The surface our binder covers is made mostly of loops, with short stretches of helix and strand around them. It belongs to a bacterial DUF2173 domain-containing protein, and the binder is a nanobody of 119 residues.

Here is the target: MGLIRDLMAQPGVLAAGEYSYRGDRFSYEGNLTREMARMASIMCRATHMGVHMECDILGVFCPGCGLVPSRGWAVRGPRFSVCVMANFFCILENRDGVMNAVLKCMHESLDEVAIDMV

And here is the starting nanobody: QWQLVESGGGLVQAGGSLRLSCTASGFTFSPKKMGWYRQTAGNEREWVAFITSRGDTYYADSVKGRFTISRDNAKNTVYLQMNSLKPEDTAVYYCATSYVSEDGYTEYWGQGTPVTVSS

Residues are numbered sequentially along each chain, without any antibody numbering scheme. Every structure and outcome here is a prediction model's view of the interface, and none comes from the lab. We compare each mutant with the working design, meaning the best one so far.

We begin in CDR1 with K32->F, and its predicted association with the target is favored over that of the start. Lysine and phenylalanine both rest against target N31, so the contacts alone don't explain the gain. Perhaps a rigid, uncharged ring sits there more comfortably. We keep F32.

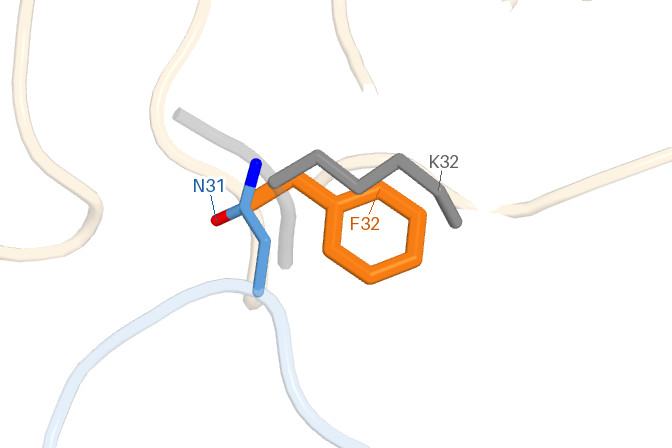
K32->F is shown by target N31, with the old side chain gray, the new one orange and the target blue. Throughout, dashed lines are the polar contacts of just the one model drawn; the discussion ignores those that don't recur across predictions.

Swapped into the working design, K33->Y severely impairs predicted binding. The lysine lies against target M8 and hydrogen-bonds to the target backbone at M8, Q10 and V13. With tyrosine, the nanobody can't be placed reliably. An ammonium group can serve several carbonyls at once, which a hydroxyl on a bulky ring probably cannot.

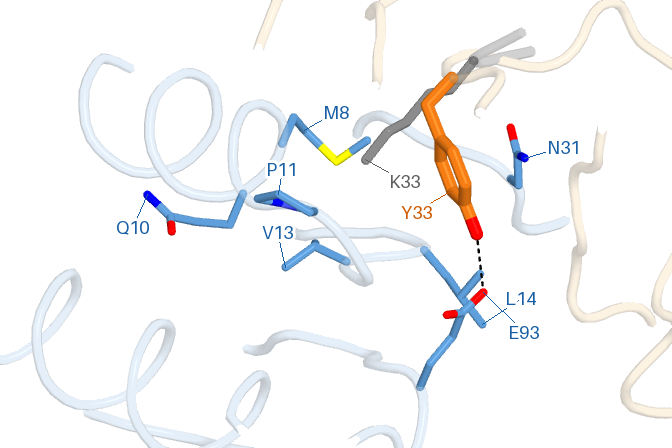
K33->Y is shown among target M8, Q10, V13 and N31.

Now we make a change in CDR2, Y58->H, and the computed outcome is essentially no change. Either ring leans on target A9, which suggests that histidine can do the same modest job. The working design keeps Y58.

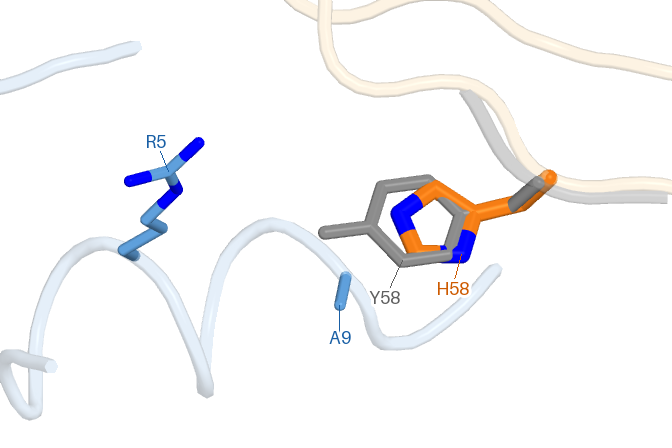
Y58->H is shown with target R5 and A9.

For T52->Y, also in CDR2, the prediction is greatly weakened binding. Threonine only grazes target M8 and E29, yet with tyrosine no dependable binding arrangement emerges. A lightly touching residue may still occupy a space too tight for a ring.

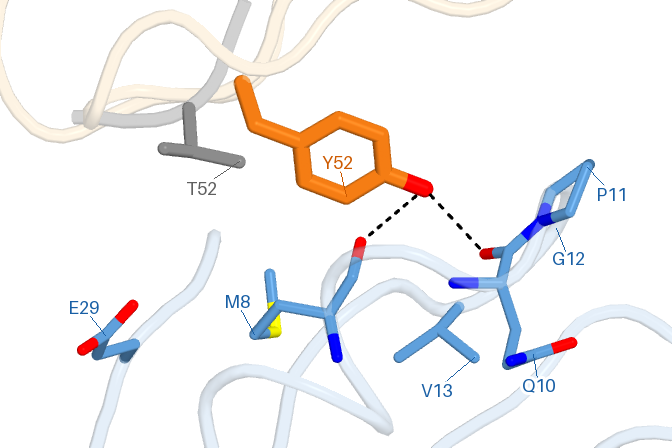
T52->Y is shown near target M8, P11 and E29.

The CDR2 mutant D56->S shows a loss in predicted affinity. Aspartate forms a salt bridge with R5, on a target helix, while serine finds no lasting partner. Binder R54 also stops sitting near the like charge of target R5, but that relief apparently doesn't repay the lost bridge.

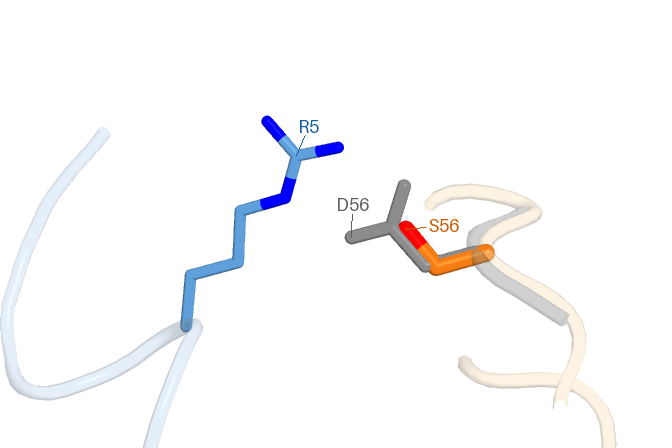
D56->S is shown beside target R5.

For the binder carrying K33->L, modelled association is strongly disfavored. Leucine offers a hydrocarbon surface, as lysine's stem does, but its side chain cannot hydrogen-bond to the target backbone. The nanobody's placement again becomes uncertain, which points to the charged tip as the important part.

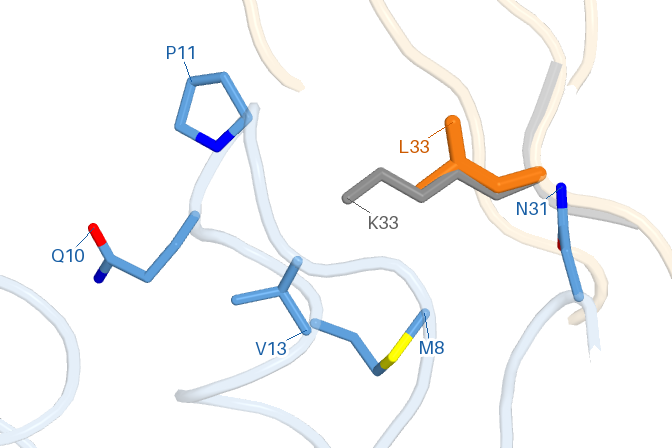
K33->L is laid onto the earlier design's pose, near target M8, Q10 and V13.

Introduced into CDR3, Y99->M boosts predicted binding. Tyrosine touches target N31 and T33, whereas methionine touches only N31, so the contacts offer no clear reason. A flexible chain may simply fit this target loop with less strain. M99 joins F32 in the working design.

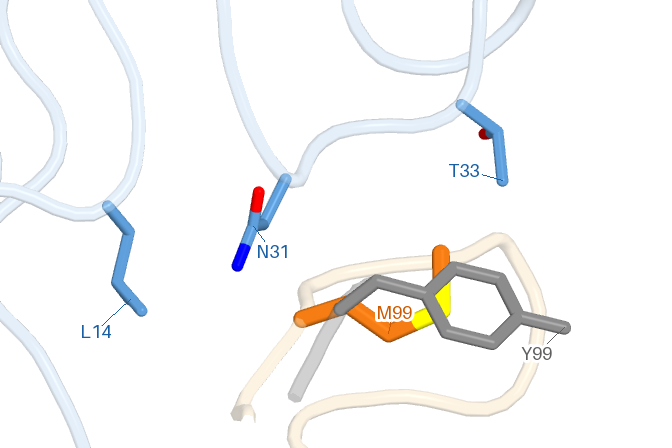
Y99->M is shown with target L14, N31 and T33.

We add a hydroxyl in CDR2 with F50->Y, and the predicted result is a decline. Phenylalanine spreads across target A9, Q10 and P11, but tyrosine holds on to P11 alone. The extra polar group probably nudges the ring off its seat.

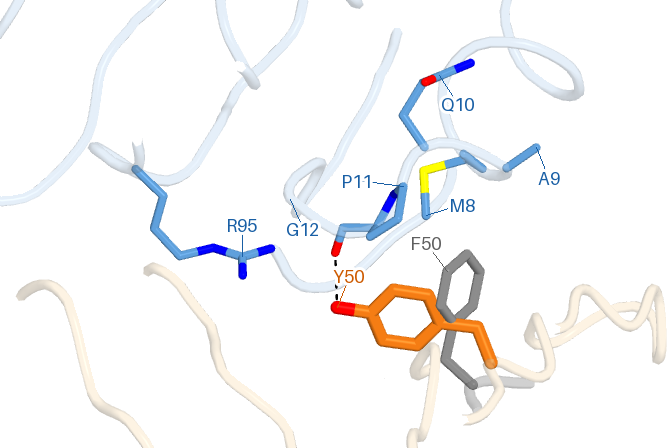
F50->Y is shown against target A9, Q10 and P11.

With V100->S in CDR3, the computed verdict is much weaker binding. Both residues make backbone-to-backbone hydrogen bonds with target N31 and T33, but only valine nestles against target L32 and F80. Binder Y105 also loses target L14. Binder M99 shifts from target N31 to T33, which binder S101 now touches too, but this seems a poor substitute for covering a hydrophobic patch.

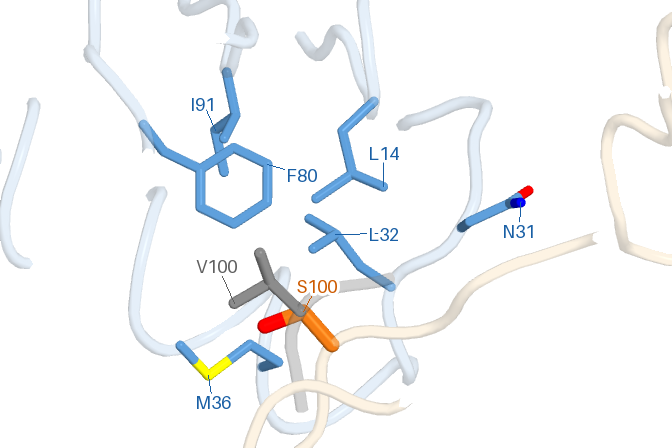
V100->S is shown among target L14, N31, L32 and F80.

The CDR1 mutant P31->N gives a large loss in expected affinity. Proline just brushes target G30, asparagine brushes target G30 and N31, and binder M99 lets go of target N31. Those small changes hardly account for the result, so proline's rigidity may be holding CDR1 in shape.

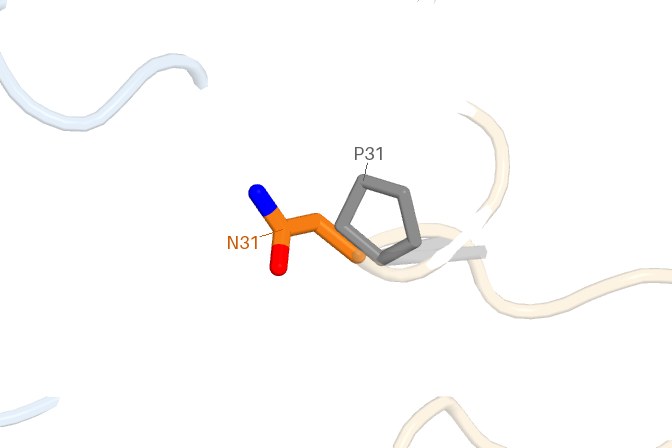
P31->N is shown with no target residue near enough to draw.

With K33->R, predicted association is strongly disfavored relative to the working design. Arginine keeps the charge and the hydrogen bonds to the backbone of target M8 and V13, but misses Q10. Binder Y58 gains a hydrogen bond to the backbone of target R5, while binder V100 loses target F80 and binder E102 loses its bond to target T33. The site seems to need lysine's size and geometry as well as its charge.

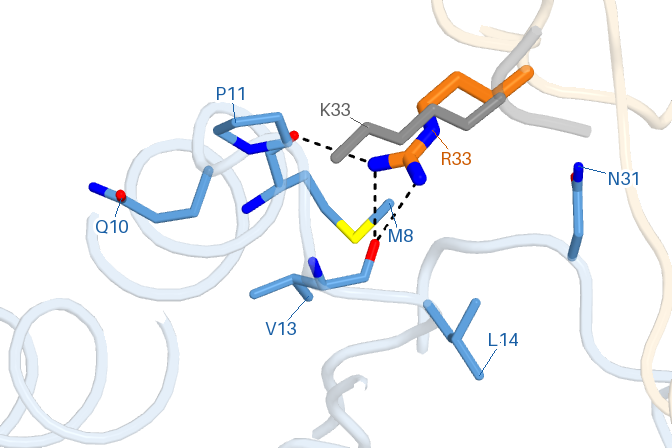
K33->R is shown among target M8, Q10, V13 and N31.

Putting T52->V into the working design sharply impairs modelled binding. Valine skims target M8 and E29 just as threonine does, but binder K33, M99 and V100 lose their packing against target M8, N31 and F80, respectively. Since valine is about threonine's size, bulk can't be the whole story here. The hydroxyl may help organize its surroundings.

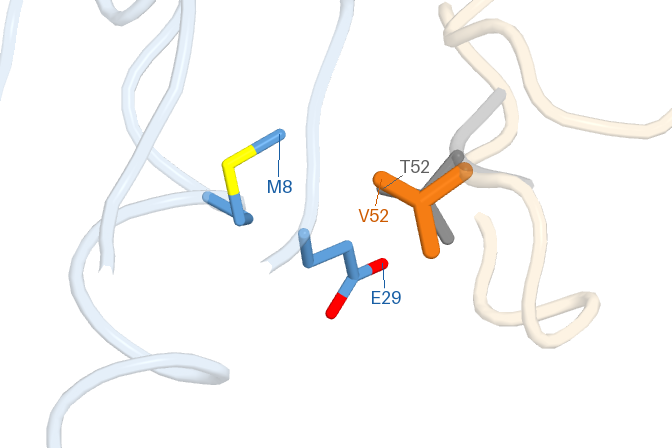
T52->V is shown with target M8 and E29.

Back in CDR3 we make E102->I, and predicted binding declines. Glutamate hydrogen-bonds to target T33 and lies along E35 and M36 on a target helix, while isoleucine keeps only M36. The packing of binder K33, M99 and V100 suffers as in the previous mutant. Losing the polar link plausibly loosens the fit.

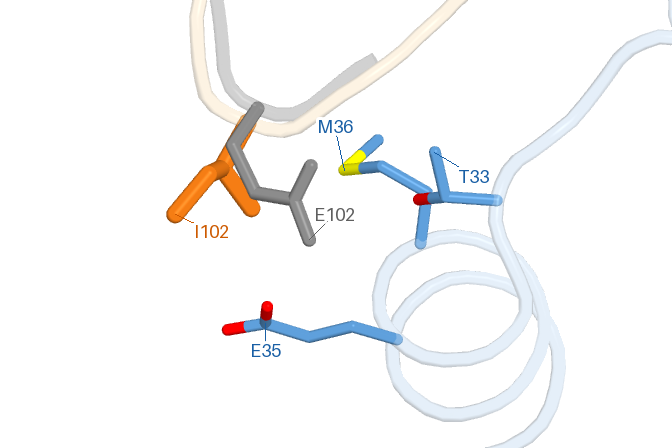
E102->I is shown by target T33, E35 and M36.

For E102->H, the prediction is far weaker binding. Histidine makes no bond to target T33 and scarcely reaches E35 or M36, and the same packing is lost elsewhere. In both mutants binder M99 picks up target T33, without rescuing them. Polarity alone appears insufficient without glutamate's reach and shape.

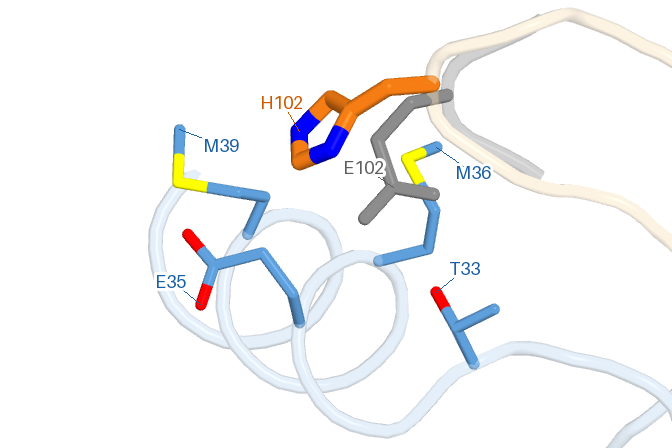
E102->H is shown by target T33, E35, M36 and M39.

Reversing a charge with D56->K brings a loss in computed affinity. The salt bridge to target R5 disappears, and lysine settles on nothing in its place. Serine fares similarly, so the missing acid is the simplest explanation for both.

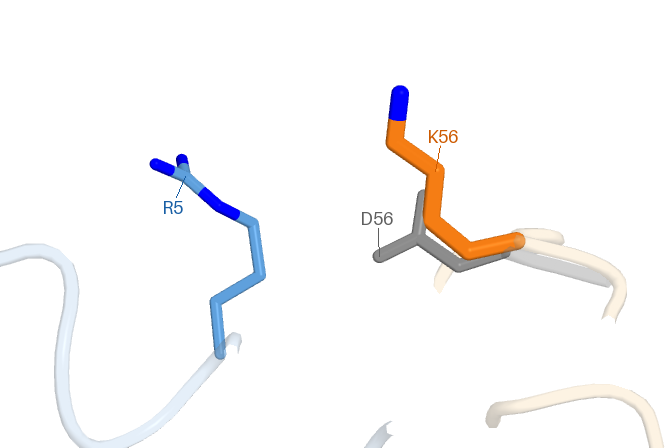
D56->K is shown beside target R5.

For the binder carrying Y58->N, predicted association is favored over the working design. Tyrosine rests on target A9, whereas asparagine only grazes A9 and P11, and binder W47 loses target P11. In exchange, binder T52 settles against target M8, binder S53 hydrogen-bonds to target E29, and binder M99 reaches target L32. Removing the ring, which histidine did not do, may let the neighbors seat better. We carry N58 forward.

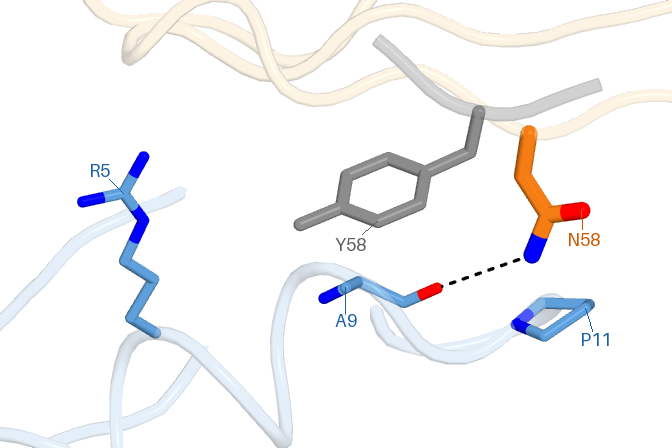
Y58->N is shown with target R5, A9 and P11.

Swapped into CDR3, Y105->D greatly impairs predicted binding. Tyrosine lies against target L14, R79 and F80. Aspartate keeps the latter two and forms a salt bridge with target R79, as does binder E107, while binder V100 takes up target L14. However, binder S53 loses its bond to target E29, and binder E102 leaves target M36. The new charge pairs apparently cannot replace a ring on this largely hydrophobic patch.

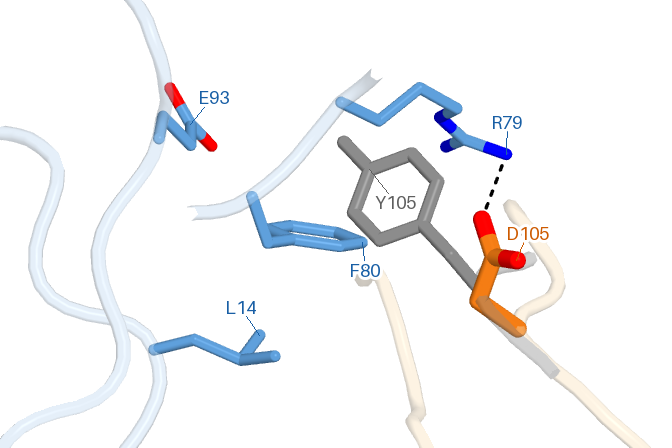
Y105->D is shown among target L14, R79, F80 and E93.

That leaves K32->F/Y58->N/Y99->M as the best design overall, with a confidently modelled interface and far better predicted binding than the start.

Here is its sequence: QWQLVESGGGLVQAGGSLRLSCTASGFTFSPFKMGWYRQTAGNEREWVAFITSRGDTNYADSVKGRFTISRDNAKNTVYLQMNSLKPEDTAVYYCATSMVSEDGYTEYWGQGTPVTVSS

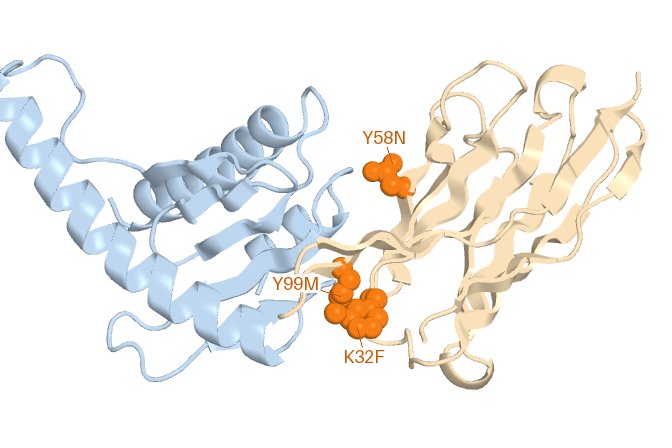
The whole final complex is shown with the target pale blue, the binder pale orange and the side chains that differ from the start as orange spheres.

So what does this target want from a binder? The predictions favor a lysine at binder position 33 to engage the backbone of target M8, Q10 and V13, an aspartate at 56 facing target R5, and a glutamate at 102 reaching target T33. They favor hydrophobic cover from binder F50 over target A9 to P11, and from binder V100 and Y105 over target L14, L32 and F80, with the CDR3 backbone paired to target N31 and T33.

Around those anchors, they prefer a binder that keeps P31 and T52 and carries an aromatic F32, a small polar N58 and a flexible M99. They argue against removing the two acids, adding polarity to the hydrophobic contacts, or assuming that a conservative swap is safe, since even arginine at 33, tyrosine at 50 and valine at 52 cost the binder predicted affinity.